Designing a minibinder against a Pedobacter response regulator

The surface this binder covers, on a response regulator from Pedobacter sp., is a hydrophobic stretch of helix with acidic residues at both ends, beside a loop carrying proline and phenylalanine. The 75-residue binder meets it with its first two helices. All structures and binding effects here are computed, not measured.

Target sequence: MRETIYLLEDDKDIGFIIQYFLTEEGFNVELFDTVSECRIAMMRTLPDLCLFDIMLPDGDGIVVCNQLKSNPLTHDVPVMLMSAHARENIVNKNSQADIFIEKPFDLNVLLNGVKQLLPQAS

Starting binder: MRTFGEELVARLEERLARYGDDPEARQFKKSVYGIVLMEGRAARRADDSLTDEELHAAVRAEVDRRFDAWLEARR

Backbone model:
Amino acid sequence: MRETIYLLEDDKDIGFIIQYFLTEEGFNVELFDTVSECRIAMMRTLPDLCLFDIMLPDGDGIVVCNQLKSNPLTHDVPVMLMSAHARENIVNKNSQADIFIEKPFDLNVLLNGVKQLLPQAS
Amino acid sequence: MRTFGEELVARLEERLARYGDDPEARQFKKSVYGIVLMEGRAARRADDSLTDEELHAAVRAEVDRRFDAWLEARR
């Protein structure tokens, strides 16, 4: 019933705040602080949306996004990327993400992006 | 409570409790927490001499300043 979001963010406080507010908006949010844990979870169950930070301790969110988009089994899962740097040229050239959000952002901007990518009730 | 992120949420939730489901209060809450914390993290990346205690104190102070300004604007 509730859409499930996989949130990949290694800052525990930012991750908690995003998870808290998206949960208040009615989403089921699973928070991962490493690429490895997120990949393991996706092998079991795909989310309705992936929300990835780009800079992670064990990888690059752009690479993970592009791998998902290249795989026929996962390429339909929407991906939003978050970055602490304004690297528009690099993200635009190297990313297949559906939406890119530059940090810092307010949570209303994040929520609008999530709602844009997920189906709405009739 | 246990983490700084949890503390920030609790701090502003307690202050905003009297406003219930007021759309302006909900909007303010969503506009402040992410930005203030993310700006603090960016400042720490730029100056690694900041301790966690210094960062957290600065973030708390900025949340408080934004809340006070929000209250003043509502008068």

Each candidate is made from the template, the best design so far, and its changes carry forward only if it replaces that template. Changes always refer to binder positions.

If E to R at position 13, L to P at 16 and H to V at 56 are adopted, are they worth keeping? No, predicted binding declines sharply. Binder E13 hydrogen-bonds to target Y20 in the template, but the candidate has no reliable pose to compare. The proline may also disrupt the first helix.

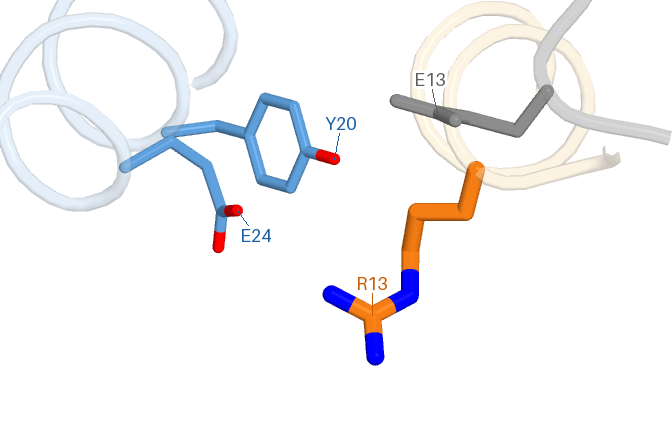
E to R at position 13 near target Y20 and E24, with the old side chain gray, the new one orange and target residues blue. Throughout, dashed lines are the polar contacts of just the one model drawn; the description keeps to bonds found in a majority of the models.

With G to F at position 5, K to R at 30 and S to R at 31, would the binder hold more firmly? No, much less firmly in the prediction, and its placement is uncertain. The backbone of binder G5 hydrogen-bonds to target D13, so a ring may not fit there.

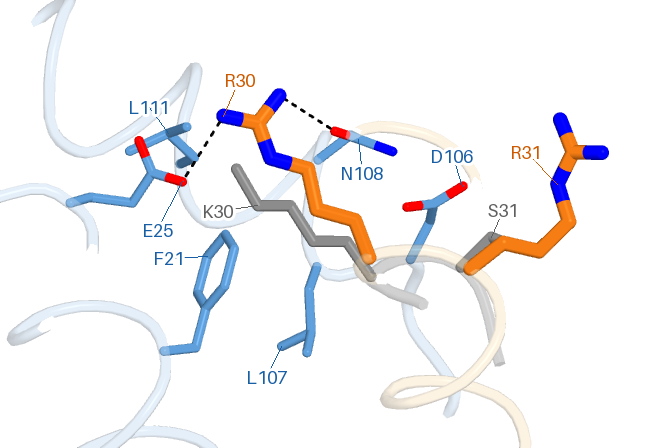
K to R at 30 and S to R at 31, near target E25, D106 and N108.

What do G to L at position 5, E to S at 6 and K to N at 30 do to binding? They are predicted to impair it greatly. No dependable pose emerges, though leucine may crowd target D13, and asparagine cannot keep the lysine's salt bridge to target E25.

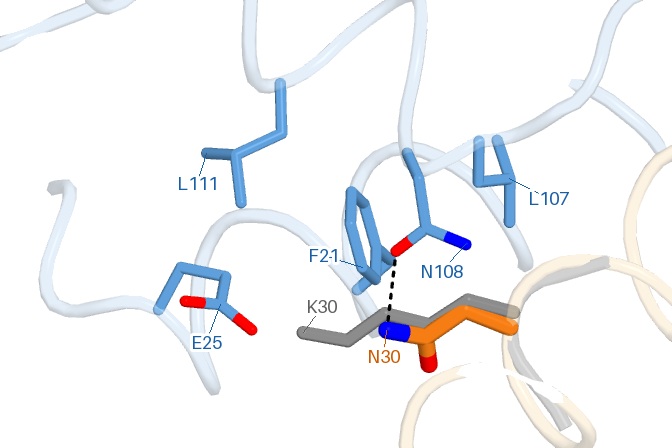
K to N at 30, near target F21, E25 and L107.

How does a candidate with K to H at position 29, K to Y at 30 and R to L at 41 fare against the template? About equally, by prediction. Salt bridges to target D11, D13, E24 and E25 disappear. New packing, including tyrosine against target F21 and leucine against target I14, may compensate.

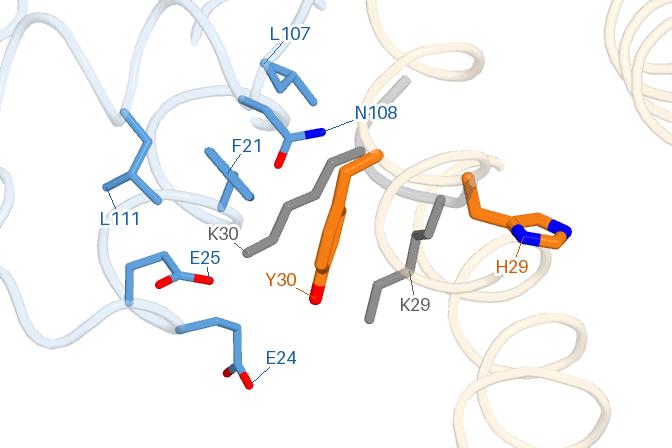
K to Y at 30 and K to H at 29, near target F21, E24 and E25.

Do G to F at position 5, M to V at 38 and E to F at 39 help, hurt or make no difference? They hurt predicted binding badly, leaving the pose unresolved. Binder M38 reaches target I14, K103, P104 and F105, a span valine probably cannot cover, and position 5 again gains bulk.

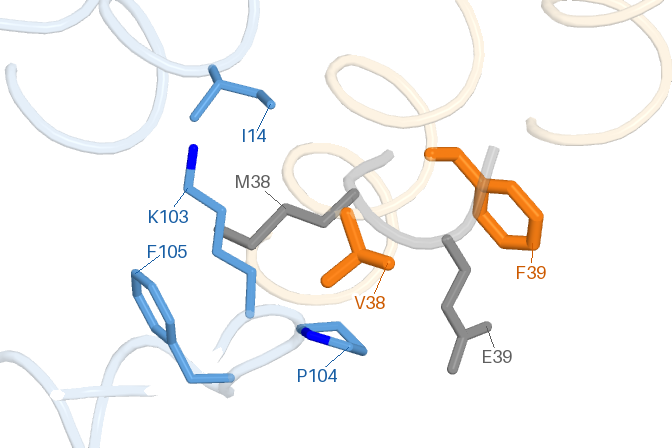
M to V at 38 and E to F at 39, overlaid on the template's pose near target I14, P104 and F105.

Are G to P at position 20, K to R at 30 and I to A at 35 worth adopting? Not especially; predicted binding barely changes. Arginine preserves the salt bridge to target E25 and adds contact with target F21. Alanine gives up target P104 and F105, suggesting that the isoleucine is dispensable.

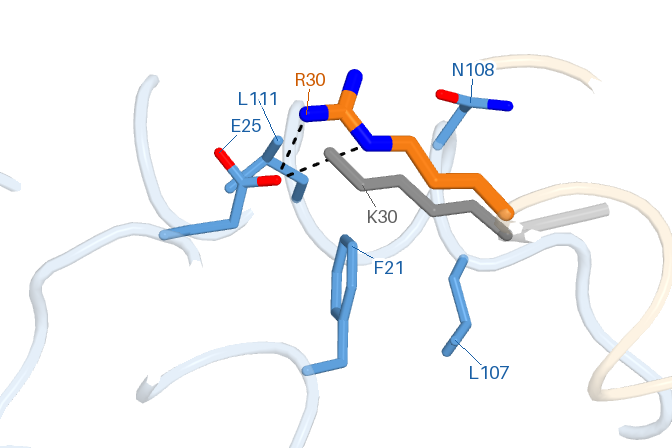
K to R at 30, near target F21, E25 and N108.

Would F to L at position 4, R to K at 26 and L to A at 37 tighten the hold? No, the modelled hold is weaker, with no trustworthy pose. Binder L37 rests against target D13 and I14, so alanine may leave a gap.

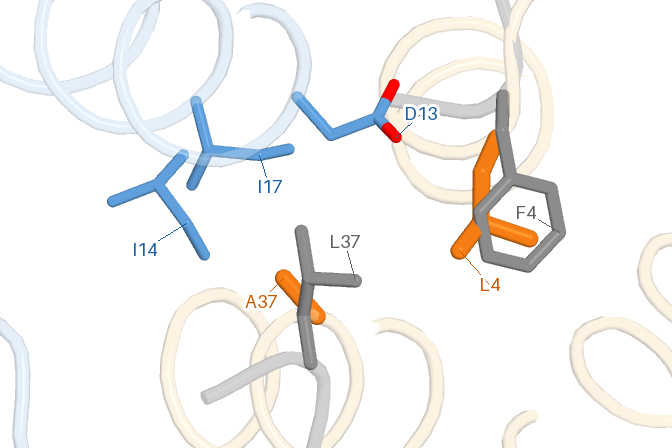
L to A at 37 and F to L at 4, near target D13, I14 and I17.

What is the effect of S to G at position 31, I to Q at 35 and E to M at 39? They impair predicted binding, and the binder cannot be placed reliably. Glycine may loosen the second helix, and polar glutamine may suit target P104 and F105 poorly.

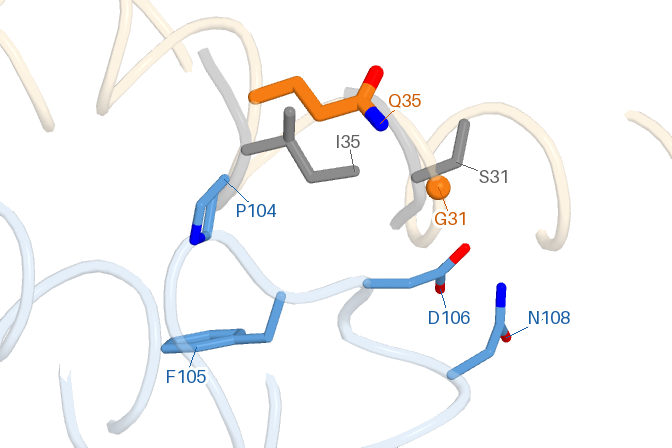
I to Q at 35 and S to G at 31, near target P104, F105 and D106.

How do F to L at position 4, E to Y at 13 and Y to L at 33 compare with the template? They fare worse in the prediction. Binder position 13 loses its hydrogen bond and packing with target Y20, a plausible cost. Binder L33 keeps target I17 and trades target F21 for Y20 and L107.

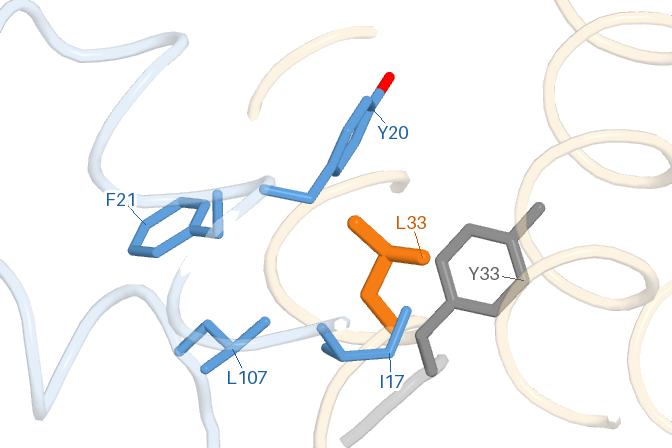
Y to L at 33, near target I17, Y20, F21 and L107.

Are F to Y at position 4, V to L at 9 and K to R at 30 helpful, harmful or neutral? Very harmful to predicted binding, and no clear pose results. Arginine at 30 is tolerated in an earlier candidate, so suspicion falls on the other two. Leucine may fit less well than valine against target F16 and Y20.

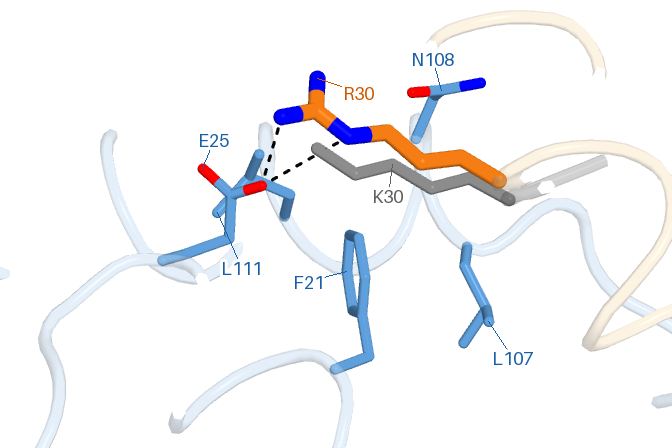
K to R at 30, near target F21, E25 and L107.

Would T to S at position 3, K to R at 30 and R to Q at 41 be worth keeping? Not particularly; computed binding stays about level. Glutamine replaces the salt bridges to target D11 and D13 with hydrogen bonds to target D11 and K103 and contact with target I14, apparently an even trade.

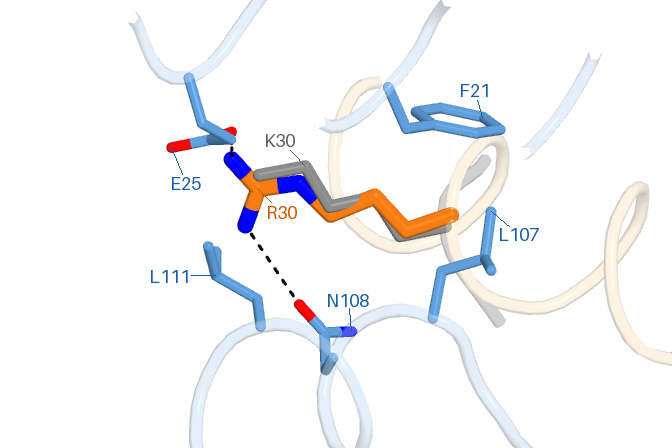
K to R at 30, near target E25, L107 and N108.

Given K to L at position 29, S to I at 31 and I to E at 35, would the binder grip more firmly? No, less firmly by prediction, and its pose is in doubt. Leucine cannot form a salt bridge with target E24, and glutamate would put a charge beside the target's nonpolar P104 and F105.

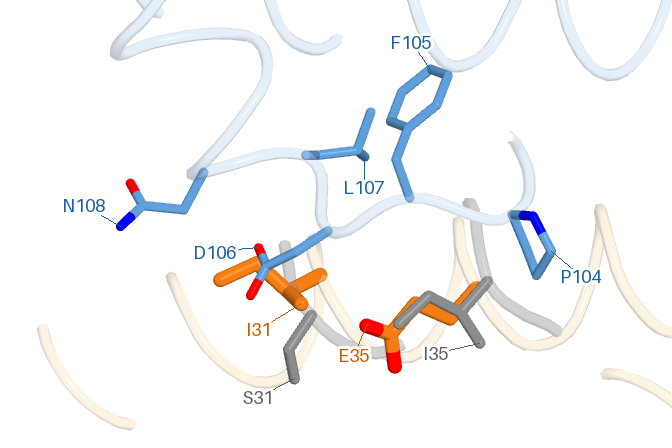
I to E at 35 and S to I at 31, near target P104, F105 and D106.

What happens with M to Q at position 38, E to D at 39 and R to L at 41? Predicted binding weakens. Of the methionine's partners, glutamine keeps only target P104, while aspartate makes no lasting contact. Leucine swaps salt bridges for target I14, as it does in an earlier neutral candidate, so reduced contact with the loop is the likelier cause.

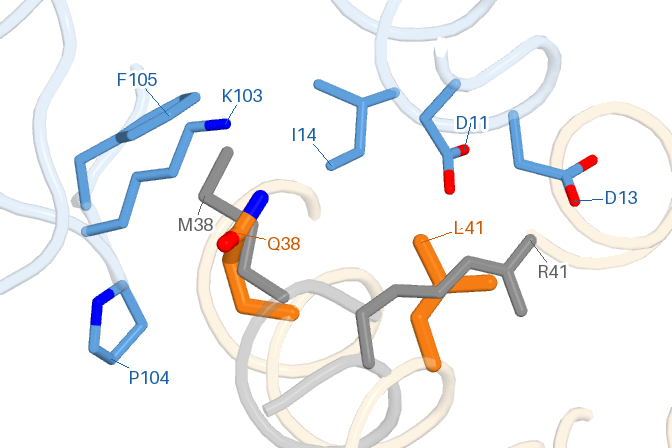
M to Q at 38 and R to L at 41, near target D11, I14 and P104.

How does the binder fare with G to S at position 5, K to A at 30 and Y to L at 33? Better in the prediction, and this candidate becomes the template. Serine adds a hydrogen bond to target D13 and lies against target F16 and I17. Alanine loses the salt bridge to target E25 but nestles against target F21 and L107, while leucine meets target I17, Y20 and L107. The smaller side chains at 30 and 33 may fit this hydrophobic patch more closely, though no single change can take the credit.

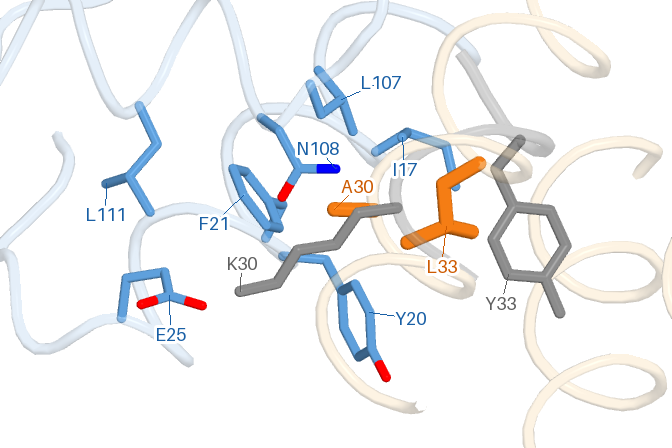
K to A at 30 and Y to L at 33, near target I17, Y20, F21 and L107.

Do S to V at position 5, M to E at 38 and R to Q at 41 help, hurt or neither? Neither; predicted binding is about the same. Valine loses the hydrogen bonds to target D13 but retains the packing. Glutamate still lies along the loop and hydrogen-bonds to the backbone of target F105, while glutamine hydrogen-bonds to target D11.

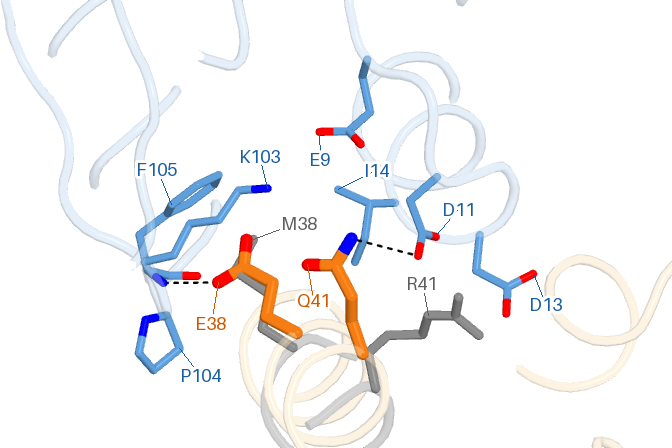
M to E at 38 and R to Q at 41, near target D11, K103 and F105.

If E to I at position 6, E to A at 13 and A to S at 30 are made, should they stay? No, predicted binding falls steeply. Isoleucine still touches target F16, but position 13 loses its hydrogen bond to target Y20, and position 30 loses both packing and a backbone hydrogen bond with target L107.

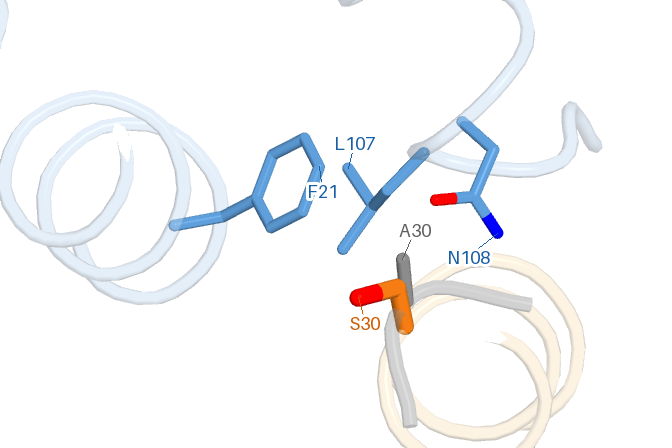
A to S at 30, near target F21, L107 and N108.

Would F to H at position 4, V to M at 9 and I to N at 35 give a firmer hold? No, the computed hold is far weaker. Methionine adds contact with target F16, but histidine only grazes target D13, and asparagine hardly reaches target F105. Contacts with target D106, L107 and N108 also go, suggesting a shift of the second helix.

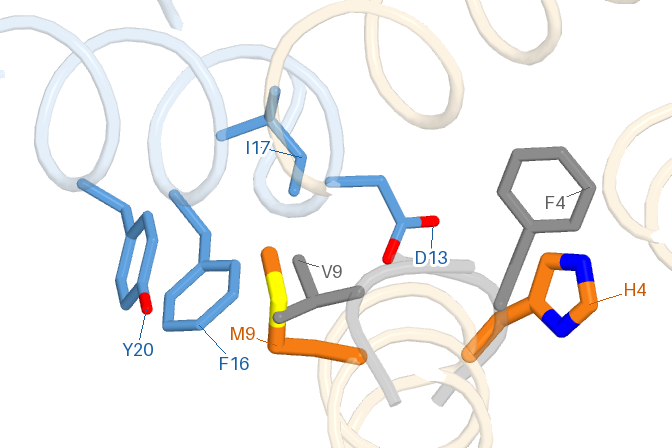
V to M at 9 and F to H at 4, near target D13, F16 and Y20.

What do D to G at position 21, S to D at 31 and H to N at 56 do to binding? They are predicted to enhance it greatly, and this candidate becomes the template. Position 31 moves its hydrogen bond from target D106 to N108, while binder V9, E13 and R41 gain packing against target F16, Y20 and I14 respectively. Other contacts are lost, and positions 21 and 56 have no stable target partner, so the contacts do not explain the size of the gain.

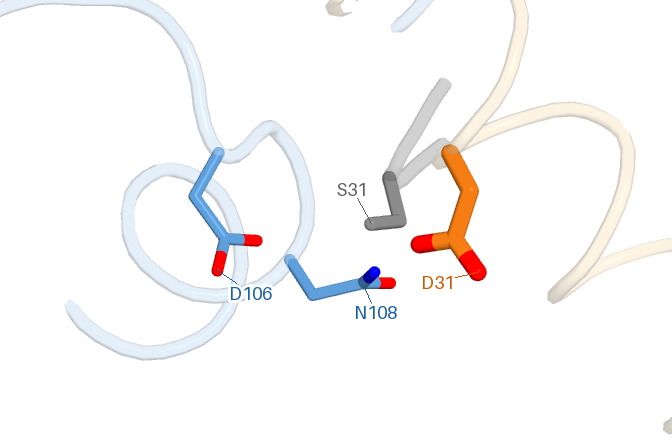
S to D at 31, near target D106 and N108.

How does a candidate with T to S at position 3, I to P at 35 and R to Q at 41 fare? About equally in the prediction, so the template stays. Glutamine turns the salt bridge with target D11 into a hydrogen bond and keeps target I14. Binder I35 has no lasting contact to lose by now, though tolerance of proline within a helix is unexplained.

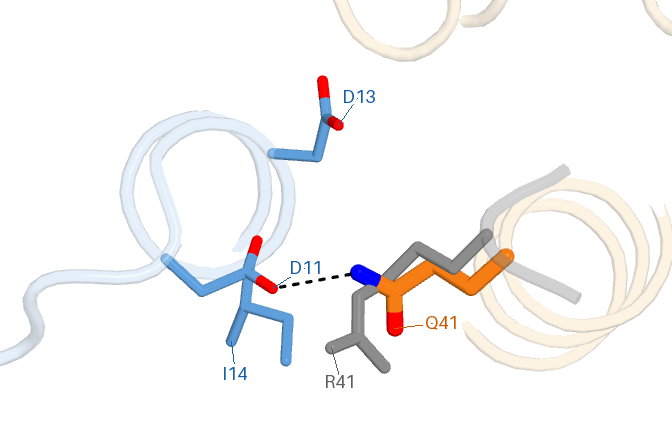
R to Q at 41, near target D11, D13 and I14.

The best design overall carries G to S at position 5, D to G at 21, K to A at 30, S to D at 31, Y to L at 33 and H to N at 56. It is predicted to bind far better than the start, with a confidently modelled interface.

Final binder: MRTFSEELVARLEERLARYGGDPEARQFKADVLGIVLMEGRAARRADDSLTDEELNAAVRAEVDRRFDAWLEARR

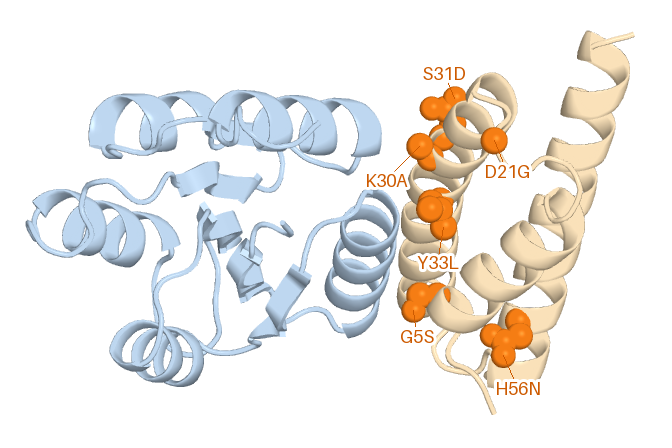
The whole final complex, with the target pale blue, the binder pale orange and side chains that differ from the start as orange spheres.

Because changes always come in threes, each position's needs are inferred. The predictions favor compact nonpolar side chains over the target's hydrophobic center: binder V9 on target F16 and Y20, binder A30 on target F21, binder L33 on target I17, Y20 and L107, and binder L37 on target I14 and I17. Around the rim they favor polar partners: binder S5 for target D13, binder E13 for target Y20, binder D31 for target N108, and binder K29 and R26 for target E24 and E25. Binder position 41 accepts arginine or glutamine opposite target D11, and position 38 accepts methionine or glutamate along the loop.

The predictions argue against phenylalanine or leucine at binder position 5 and polar side chains at 35. They also favor leaving binder F4, E6, V9, E13 and L37 alone, since every candidate that replaces one of them fares worse.